The target is peptide methionine sulfoxide reductase from Campylobacterota, or possibly one domain of it: MNDTEFYTKLLALPNGANDVRYLDKWYLLRKETLLDGKLLKVYAQELGGNDIISGNYYPTMKNGMLKPCEMSDKKVIDFVLHAKAI

The starting binder is a nanobody (VHH): EVQLVESGGGLVQAGGSLRLSCVASGIIIKSRVMAWYRQPPGNERDWVATIVNDVTGYADSVKGRFTVSRDNAKNTLYLQMNSLEPEDTATYYCWDQELNIWGQGTLVTVSS

Co-folded model of the target and the binder:
Amino acid sequence: MNDTEFYTKLLALPNGANDVRYLDKWYLLRKETLLDGKLLKVYAQELGGNDIISGNYYPTMKNGMLKPCEMSDKKVIDFVLHAKAI
Amino acid sequence: EVQLVESGGGLVQAGGSLRLSCVASGIIIKSRVMAWYRQPPGNERDWVATIVNDVTGYADSVKGRFTVSRDNAKNTLYLQMNSLEPEDTATYYCWDQELNIWGQGTLVTVSS
Repeated sequence: MNDTEFYTKLLALPNGANDVRYLDKWYLLRKETLLDGKLLKVYAQELGGNDIISGNYYPTMKNGMLKPCEMSDKKVIDFVLHAKAI
Repeated sequence: EVQLVESGGGLVQAGGSLRLSCVASGIIIKSRVMAWYRQPPGNERDWVATIVNDVTGYADSVKGRFTVSRDNAKNTLYLQMNSLEPEDTATYYCWDQELNIWGQGTLVTVSS
């Protein structure tokens, strides 16, 4: 995954628990920065629905390594690039 | 108290350039994750650009036209905006990730 855009957008999402808007739906996003920035954990749950976004991002491994939890890379990437925090 | 104060907004013709500044006080911005967002009239706040150390990233809509940078000696974050289009019209906000704080915003209006 080539992604200065993904990494920098992921950093631009607020840490901790925050409501975000994605595809005209609301999600509760939990973003944690761990290991002095070497691990960024992303978990988002659709409010009032069943959709889940989950993955770990390791920015210093092999030009950045995304490890989704039982979903495609594309699903996590699309969420991060298009979620709007307020 | 920590404050972020944006300036440099204004009216500019399409194709023009503008540089926004965000002066920080109460924190030292060196090495912090900071970003620019913008809110077009009647719309949600959109990510524009992020800087962390020497790494910068941009939304597709501004890539190649906008440059984020910082001057650590002046504790100031910049957004250089070139080749402006009417769709760039928005209030622009400076943001600090760690504290989750925003500036007051500076309005940029791009006329055709």

The site centres on a target helix bearing Thr4, Glu5, Tyr7, Thr8, Lys9, Leu11 and Ala12, and continues into the loop of Leu13, Pro14 and Asn15. It also takes in Arg21, on a strand, and Lys84, near the end of the chain. Numbering is sequential along each chain and follows no antibody scheme. All structures and outcomes here are computed, and none comes from a measurement of binding.

In the starting model, the binder's framework residue Trp47 lies across target Glu5, Thr8, Lys9 and Ala12, and its neighbour in the structure, Tyr37, hydrogen-bonds to the backbone of Ala12. Binder Glu44 and Asp46 form salt bridges with target Arg21 and Lys84, respectively, while binder Asp60 sits near the like charge of target Glu5. From the binding loops, Val33 (CDR1) and Val52 (CDR2) meet target Leu11, and Thr50 (CDR2) meets target Thr8. In CDR3, Trp95 covers target Ala12 and Pro14, and Gln97 hydrogen-bonds to Asn15 and the backbone of Leu11. Each mutation is made in the binder and judged against the running best, initially the starting design.

Asparagine in place of Thr50, in CDR2, is expected to hurt badly. The threonine rests against target Thr8 and hydrogen-bonds to its backbone, whereas the mutant cannot be placed on the target with confidence. Asparagine can also donate a hydrogen bond, but its polar group reaches farther and it has no methyl group, so the position probably needs a particular geometry as well as polarity. The starting design is kept.

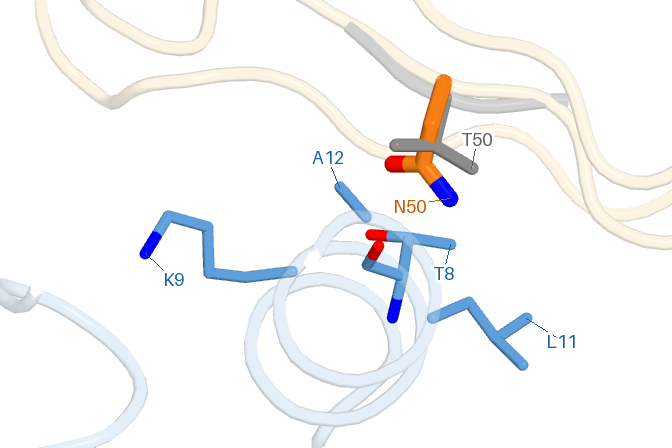
Asparagine in place of Thr50, laid onto the earlier design's pose, with the old side chain in gray, the new one in orange and target Thr8, Lys9, Leu11 and Ala12 in blue. Dashes in these pictures mark polar contacts in a single prediction; the text goes by what most predictions agree on, which may be fewer bonds.

With leucine in place of Thr50, the mutation is again expected to hurt severely. No reliable binding arrangement emerges to replace the threonine's contacts with target Thr8. Leucine offers more hydrophobic surface, but its side chain cannot make the hydrogen bond and may be too large to sit so near the helix backbone. Thr50 stays.

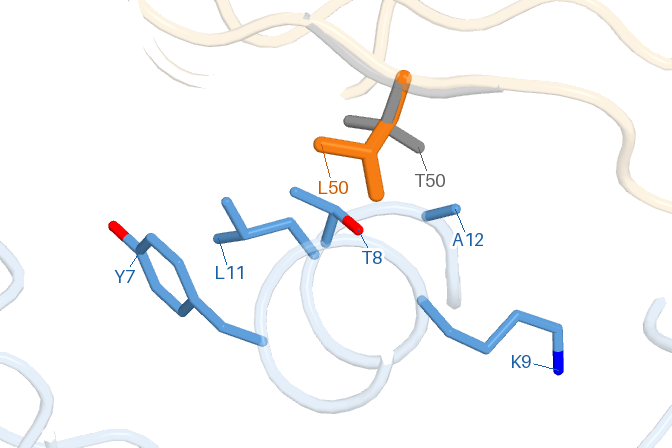
Leucine in place of Thr50, laid onto the earlier design's pose beside target Tyr7, Thr8, Lys9, Leu11 and Ala12.

Leucine in place of Gly57, also in CDR2, is expected to hurt a great deal. The glycine only grazes target Thr4 and Thr8, yet the mutant's position on the target becomes uncertain. Light contact need not mean spare room: glycine may be what lets this stretch approach the helix, or adopt the backbone shape it needs. The mutation is dropped.

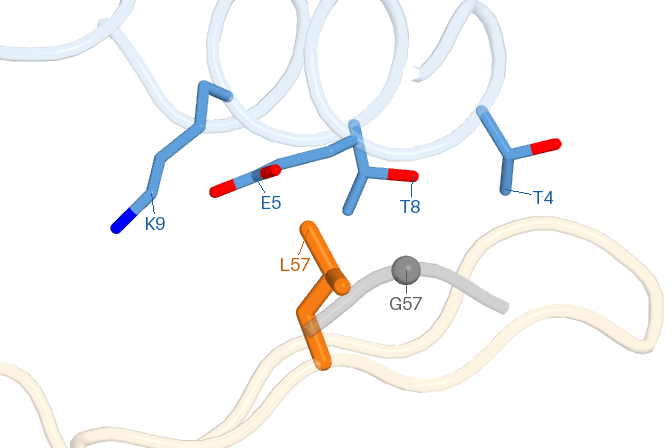
Leucine in place of Gly57, shown with target Thr4, Glu5, Thr8 and Lys9.

Histidine in place of Thr50 is expected to hurt heavily. The model no longer settles on a dependable complex, so nothing can be said to succeed the hydrogen bond and close fit at target Thr8. The imidazole ring is capable of hydrogen bonding, but it is presumably too bulky for a space that suits a small hydroxyl-bearing residue. The running best is unchanged.

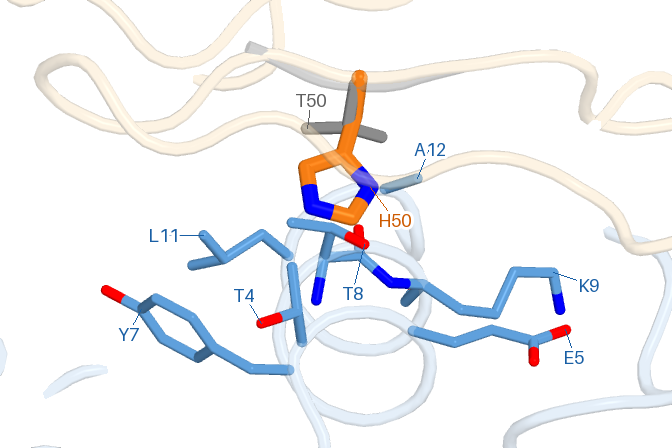
Histidine in place of Thr50, laid onto the earlier design's pose with target Thr4, Glu5, Tyr7, Thr8, Lys9, Leu11 and Ala12.

In CDR3, glutamine in place of Trp95 is expected to hurt sharply. The indole ring lies over target Ala12 and Pro14, where the helix gives way to a loop, and without it the docking is unreliable. Alanine and proline present small nonpolar surfaces that suit a broad, flat ring, and a flexible polar glutamine is likely a poor cover for them. Trp95 is retained.

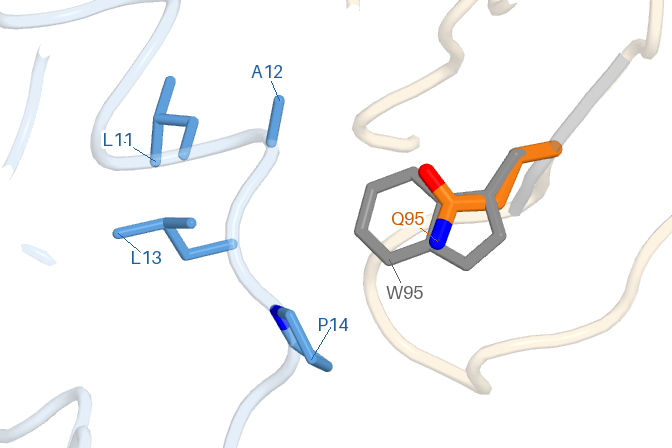
Glutamine in place of Trp95, laid onto the earlier design's pose next to target Leu11, Ala12, Leu13 and Pro14.

Glycine in place of Tyr58, in CDR2, is expected to help. Both the old and the new residue make only marginal contact with target Glu5 and Thr8, so losing the aromatic ring costs little directly. The gain appears elsewhere, as binder Val52 comes to rest against target Tyr7. One reading is that a more flexible backbone lets CDR2 settle differently along the helix. This mutant becomes the running best.

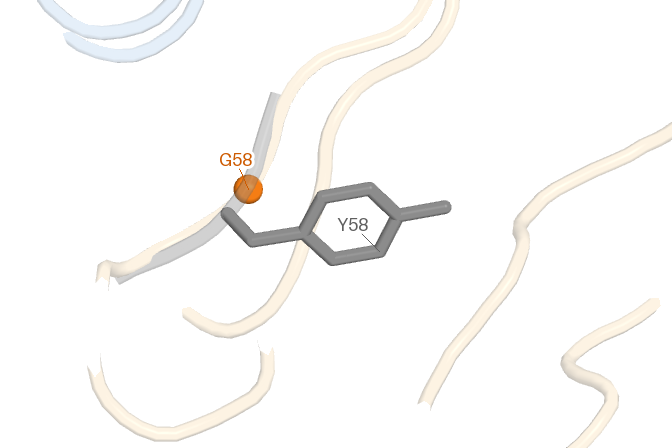
Glycine in place of Tyr58, with no target residue near enough to be drawn.

Alanine in place of Val52, earlier in CDR2, is expected to help as well. The valine leans on target Tyr7 and Leu11, whereas alanine merely brushes Leu11. Other contacts appear, however: binder Glu44 lies against target Lys84, Asp60 forms a backbone hydrogen bond with target Glu5, and Trp95 extends its reach to target Leu13. Because these gains are spread across the site, the smaller side chain may allow the whole nanobody to seat more closely. Ala52 is carried forward alongside Gly58.

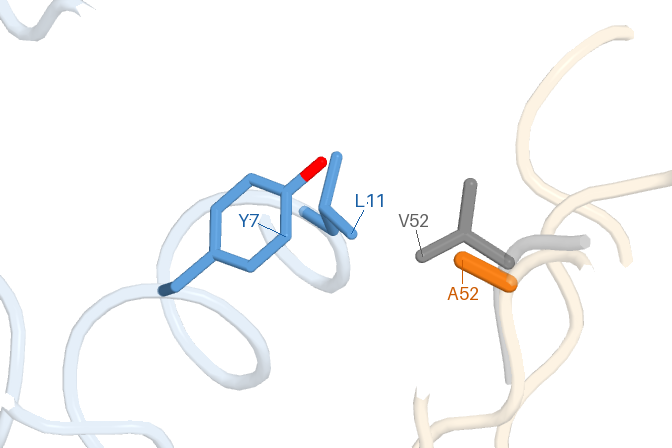
Alanine in place of Val52, shown with target Tyr7 and Leu11.

Isoleucine in place of Val55, in CDR2, is expected to make little difference. Either side chain sits against the ring of target Tyr7. Both are hydrophobic and branched at the beta carbon, and the extra carbon of isoleucine apparently finds nothing further to engage. The running best keeps its valine.

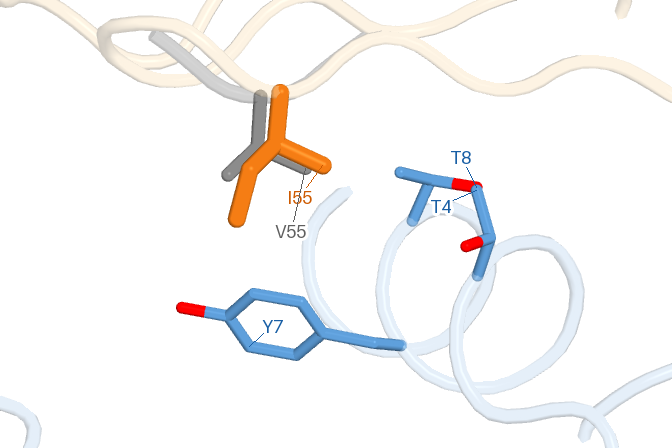
Isoleucine in place of Val55, shown with target Thr4, Tyr7 and Thr8.

Threonine in place of Val33, in CDR1, is expected to hurt greatly. The valine makes a nonpolar contact with target Leu11, and the mutant yields no trustworthy model of the complex. Threonine has almost the same shape but exchanges a methyl group for a hydroxyl, which points to polarity as the problem. A hydroxyl pressed against leucine would give up water without gaining a hydrogen-bonding partner. Val33 remains.

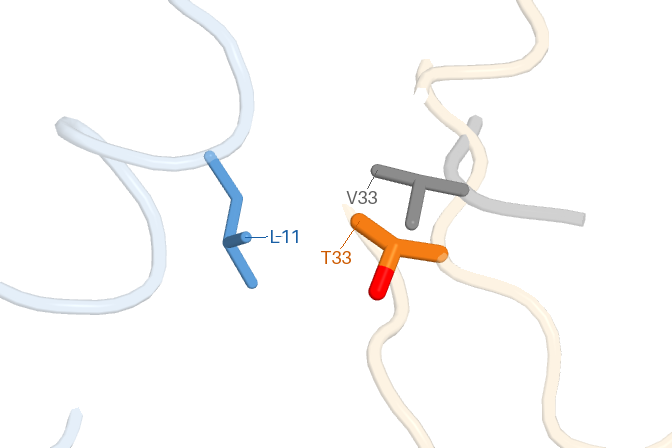
Threonine in place of Val33, beside target Leu11.

For isoleucine in place of Val33, the expected effect is neutral. The contact with target Leu11 persists. Elsewhere, binder Gln97 recovers a hydrogen bond to target Asn15 that had lapsed since the starting design, while Tyr37 loses its close fit against target Ala12. The position seems to tolerate slightly more bulk provided that it stays nonpolar, but the mutation is not adopted.

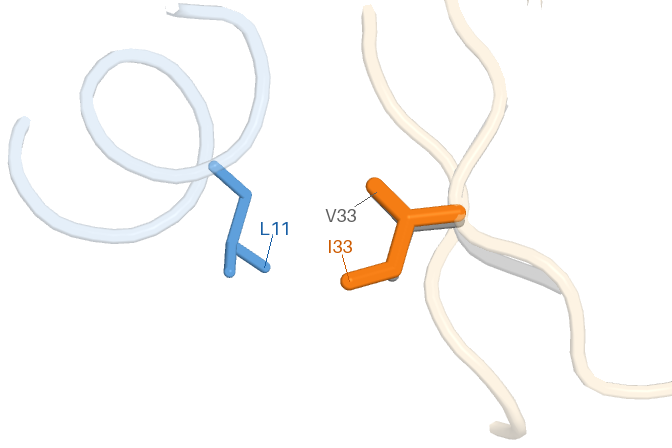
Isoleucine in place of Val33, beside target Leu11.

Isoleucine in place of Thr56, in CDR2, is expected neither to help nor to hurt. Like the threonine, it only skims target Thr4 and Thr8. This suggests that the hydroxyl is dispensable here and that another beta-branched residue of modest size can serve. The running best retains Thr56.

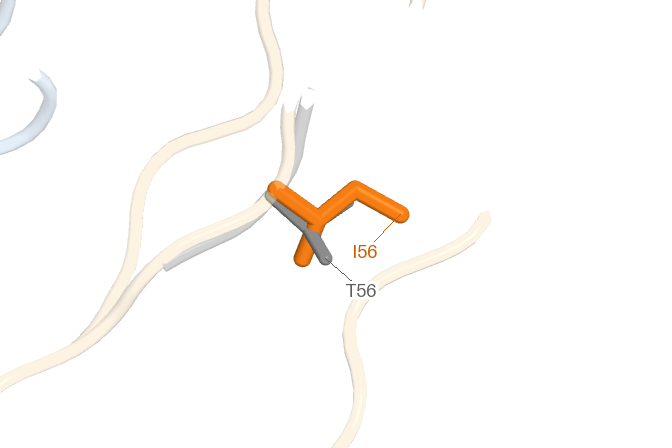
Isoleucine in place of Thr56, with no target residue within drawing range.

Arginine in place of Ala59, at the end of CDR2, is expected to help. Neither residue has more than slight contact with target Glu5, and no salt bridge is seen. Instead, binder Asp54 gains a hydrogen bond to target Tyr7, Val55 meets target Thr8, and Asp46 draws up against target Lys84. The positive charge might ease the repulsion between target Glu5 and binder Asp60, though the contacts do not establish this. Arg59 joins Ala52 and Gly58 in the running best.

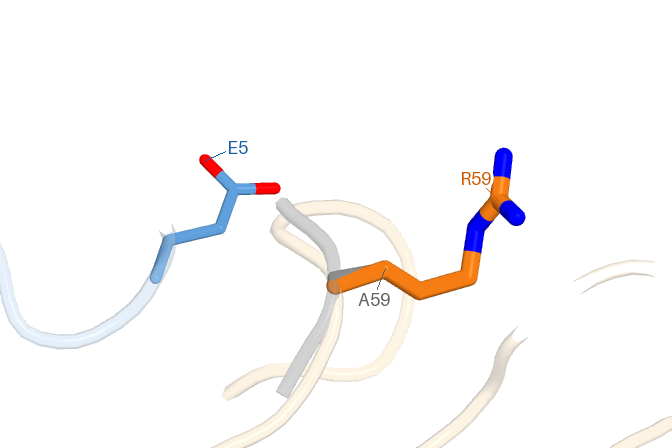
Arginine in place of Ala59, shown with target Glu5.

Valine in place of Gly57 is expected to hurt severely. The glycine's faint contact with target Thr4 and Thr8 gives way to a complex that cannot be modelled with confidence. Valine is smaller than leucine yet fares poorly too, which strengthens the inference that this position needs glycine's lack of bulk or its backbone freedom. Gly57 is kept.

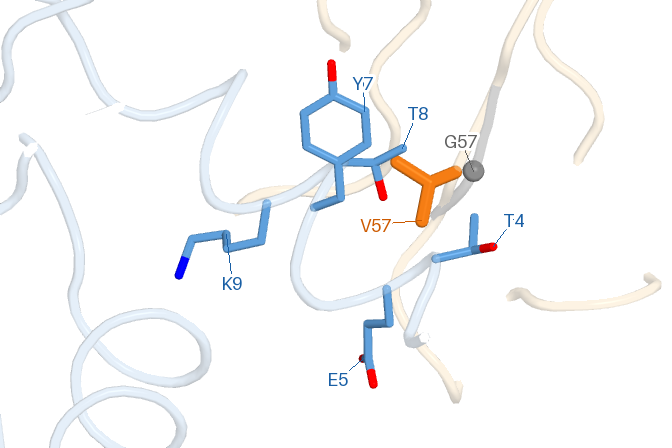
Valine in place of Gly57, laid onto the earlier design's pose with target Thr4, Glu5, Tyr7, Thr8 and Lys9.

Isoleucine in place of Val33, now in the design carrying Arg59, is again expected to leave matters much as they are. It meets target Leu11 just as valine does, this time with no contacts gained or lost elsewhere. The two aliphatic residues appear interchangeable, and the running best continues with valine.

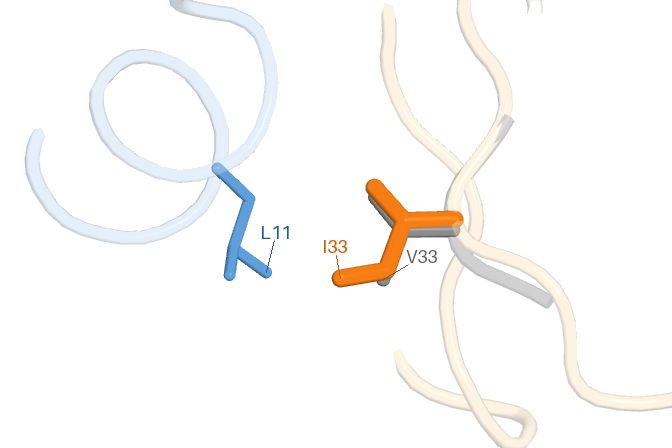
Isoleucine in place of Val33 in the design carrying Arg59, beside target Leu11.

Phenylalanine in place of Thr56 is expected to hurt considerably. The position itself stays at the fringe of target Thr4 and Thr8, but its neighbours suffer: binder Asp54 loses its hydrogen bond to target Tyr7, and Val55 parts from Thr8. Since isoleucine is tolerated here, hydrophobicity alone is an unlikely cause. The large ring, or the loss of beta branching, may instead reshape the loop. The mutant is set aside.

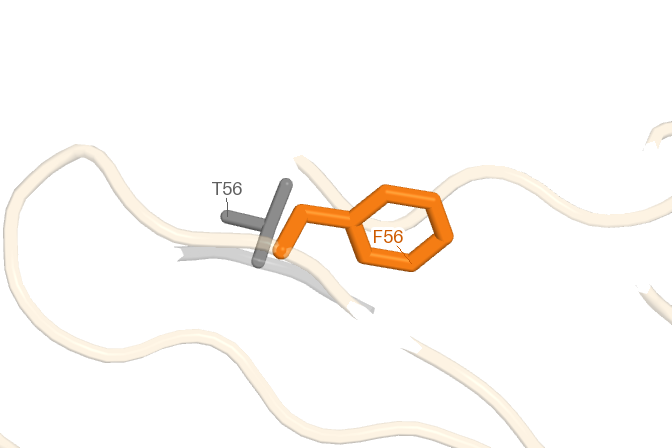
Phenylalanine in place of Thr56, with no target residue close enough to appear.

Glycine in place of Asp54, in CDR2, is expected to have no appreciable effect. The aspartate touches target Tyr7 and hydrogen-bonds to it, while glycine keeps no consistent contact with the target, and binder Asp60 also loses its close fit against target Glu5. The contacts do not explain why these losses are tolerated. They do suggest that the bond to Tyr7 cannot alone account for the effects of Arg59 or Phe56. Asp54 stays in the running best.

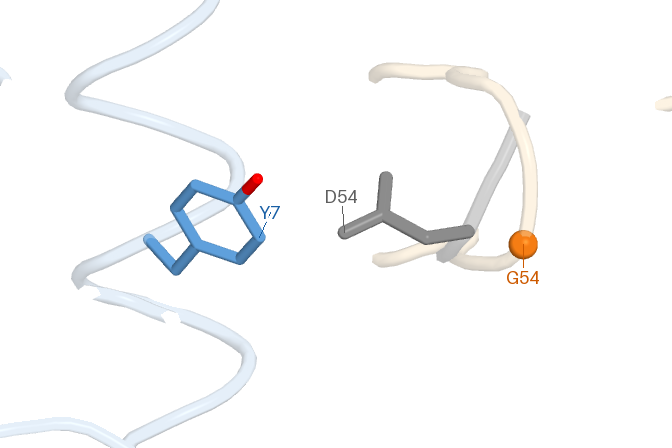
Glycine in place of Asp54, shown with target Tyr7.

Isoleucine in place of Thr50 is expected to hurt badly. The threonine's hydrogen bond and snug contact with target Thr8 give way to an uncertain placement of the binder. Isoleucine preserves beta branching, so that feature is evidently insufficient. Together with asparagine, leucine and histidine, it suggests that small size, a well-placed hydroxyl or both are required. The mutation is not carried forward.

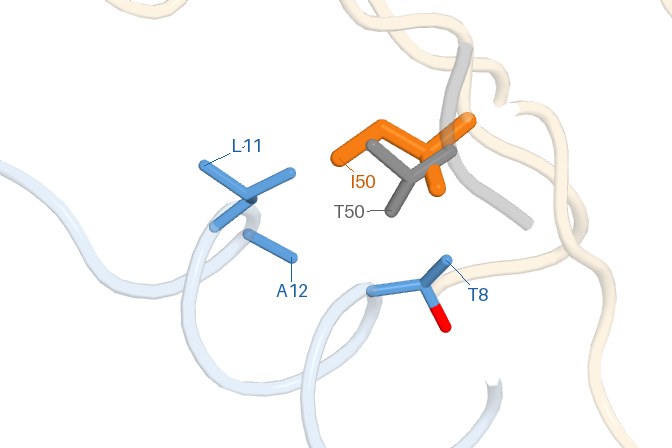
Isoleucine in place of Thr50, shown with target Thr8, Leu11 and Ala12.

The best design overall has alanine in place of Val52, glycine in place of Tyr58 and arginine in place of Ala59. It is predicted to be far better than the starting design, and its interface is modelled with confidence.

Its sequence is: EVQLVESGGGLVQAGGSLRLSCVASGIIIKSRVMAWYRQPPGNERDWVATIANDVTGGRDSVKGRFTVSRDNAKNTLYLQMNSLEPEDTATYYCWDQELNIWGQGTLVTVSS

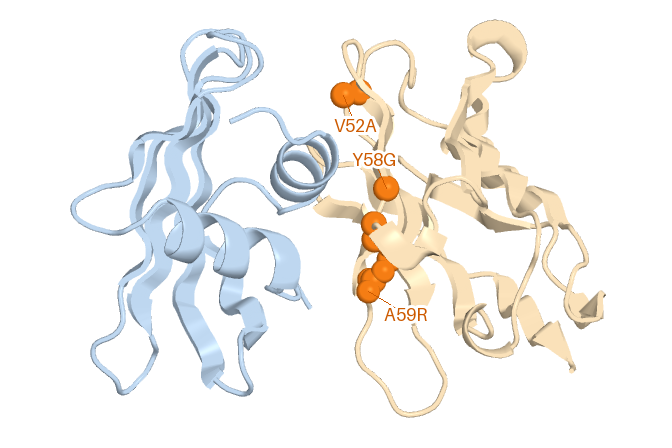
The whole final complex, with the target in pale blue, the binder in pale orange and the side chains that differ from the start as orange spheres.

For this target, the predictions favor a binder that fits closely along the helix from Glu5 to Ala12. They call for threonine at binder position 50 to bond with the backbone of target Thr8, an aliphatic valine or isoleucine at 33 against Leu11, and tryptophan at 95 over Ala12, Leu13 and Pro14. Binder Trp47, Tyr37, Gln97 and the salt-bridging Glu44 and Asp46 also carry the modelled interface, although no mutant tests them.

Within CDR2, the predictions favor alanine at 52, glycine at 57 and 58, and arginine at 59, with the gains apparently arising through contacts made by other residues. Valine or isoleucine suits 55, against target Tyr7, threonine or isoleucine suits 56, and aspartate at 54 seems optional. The changes they disfavor are a larger residue at 50, a branched side chain at 57, phenylalanine at 56, and a polar replacement at 33 or 95.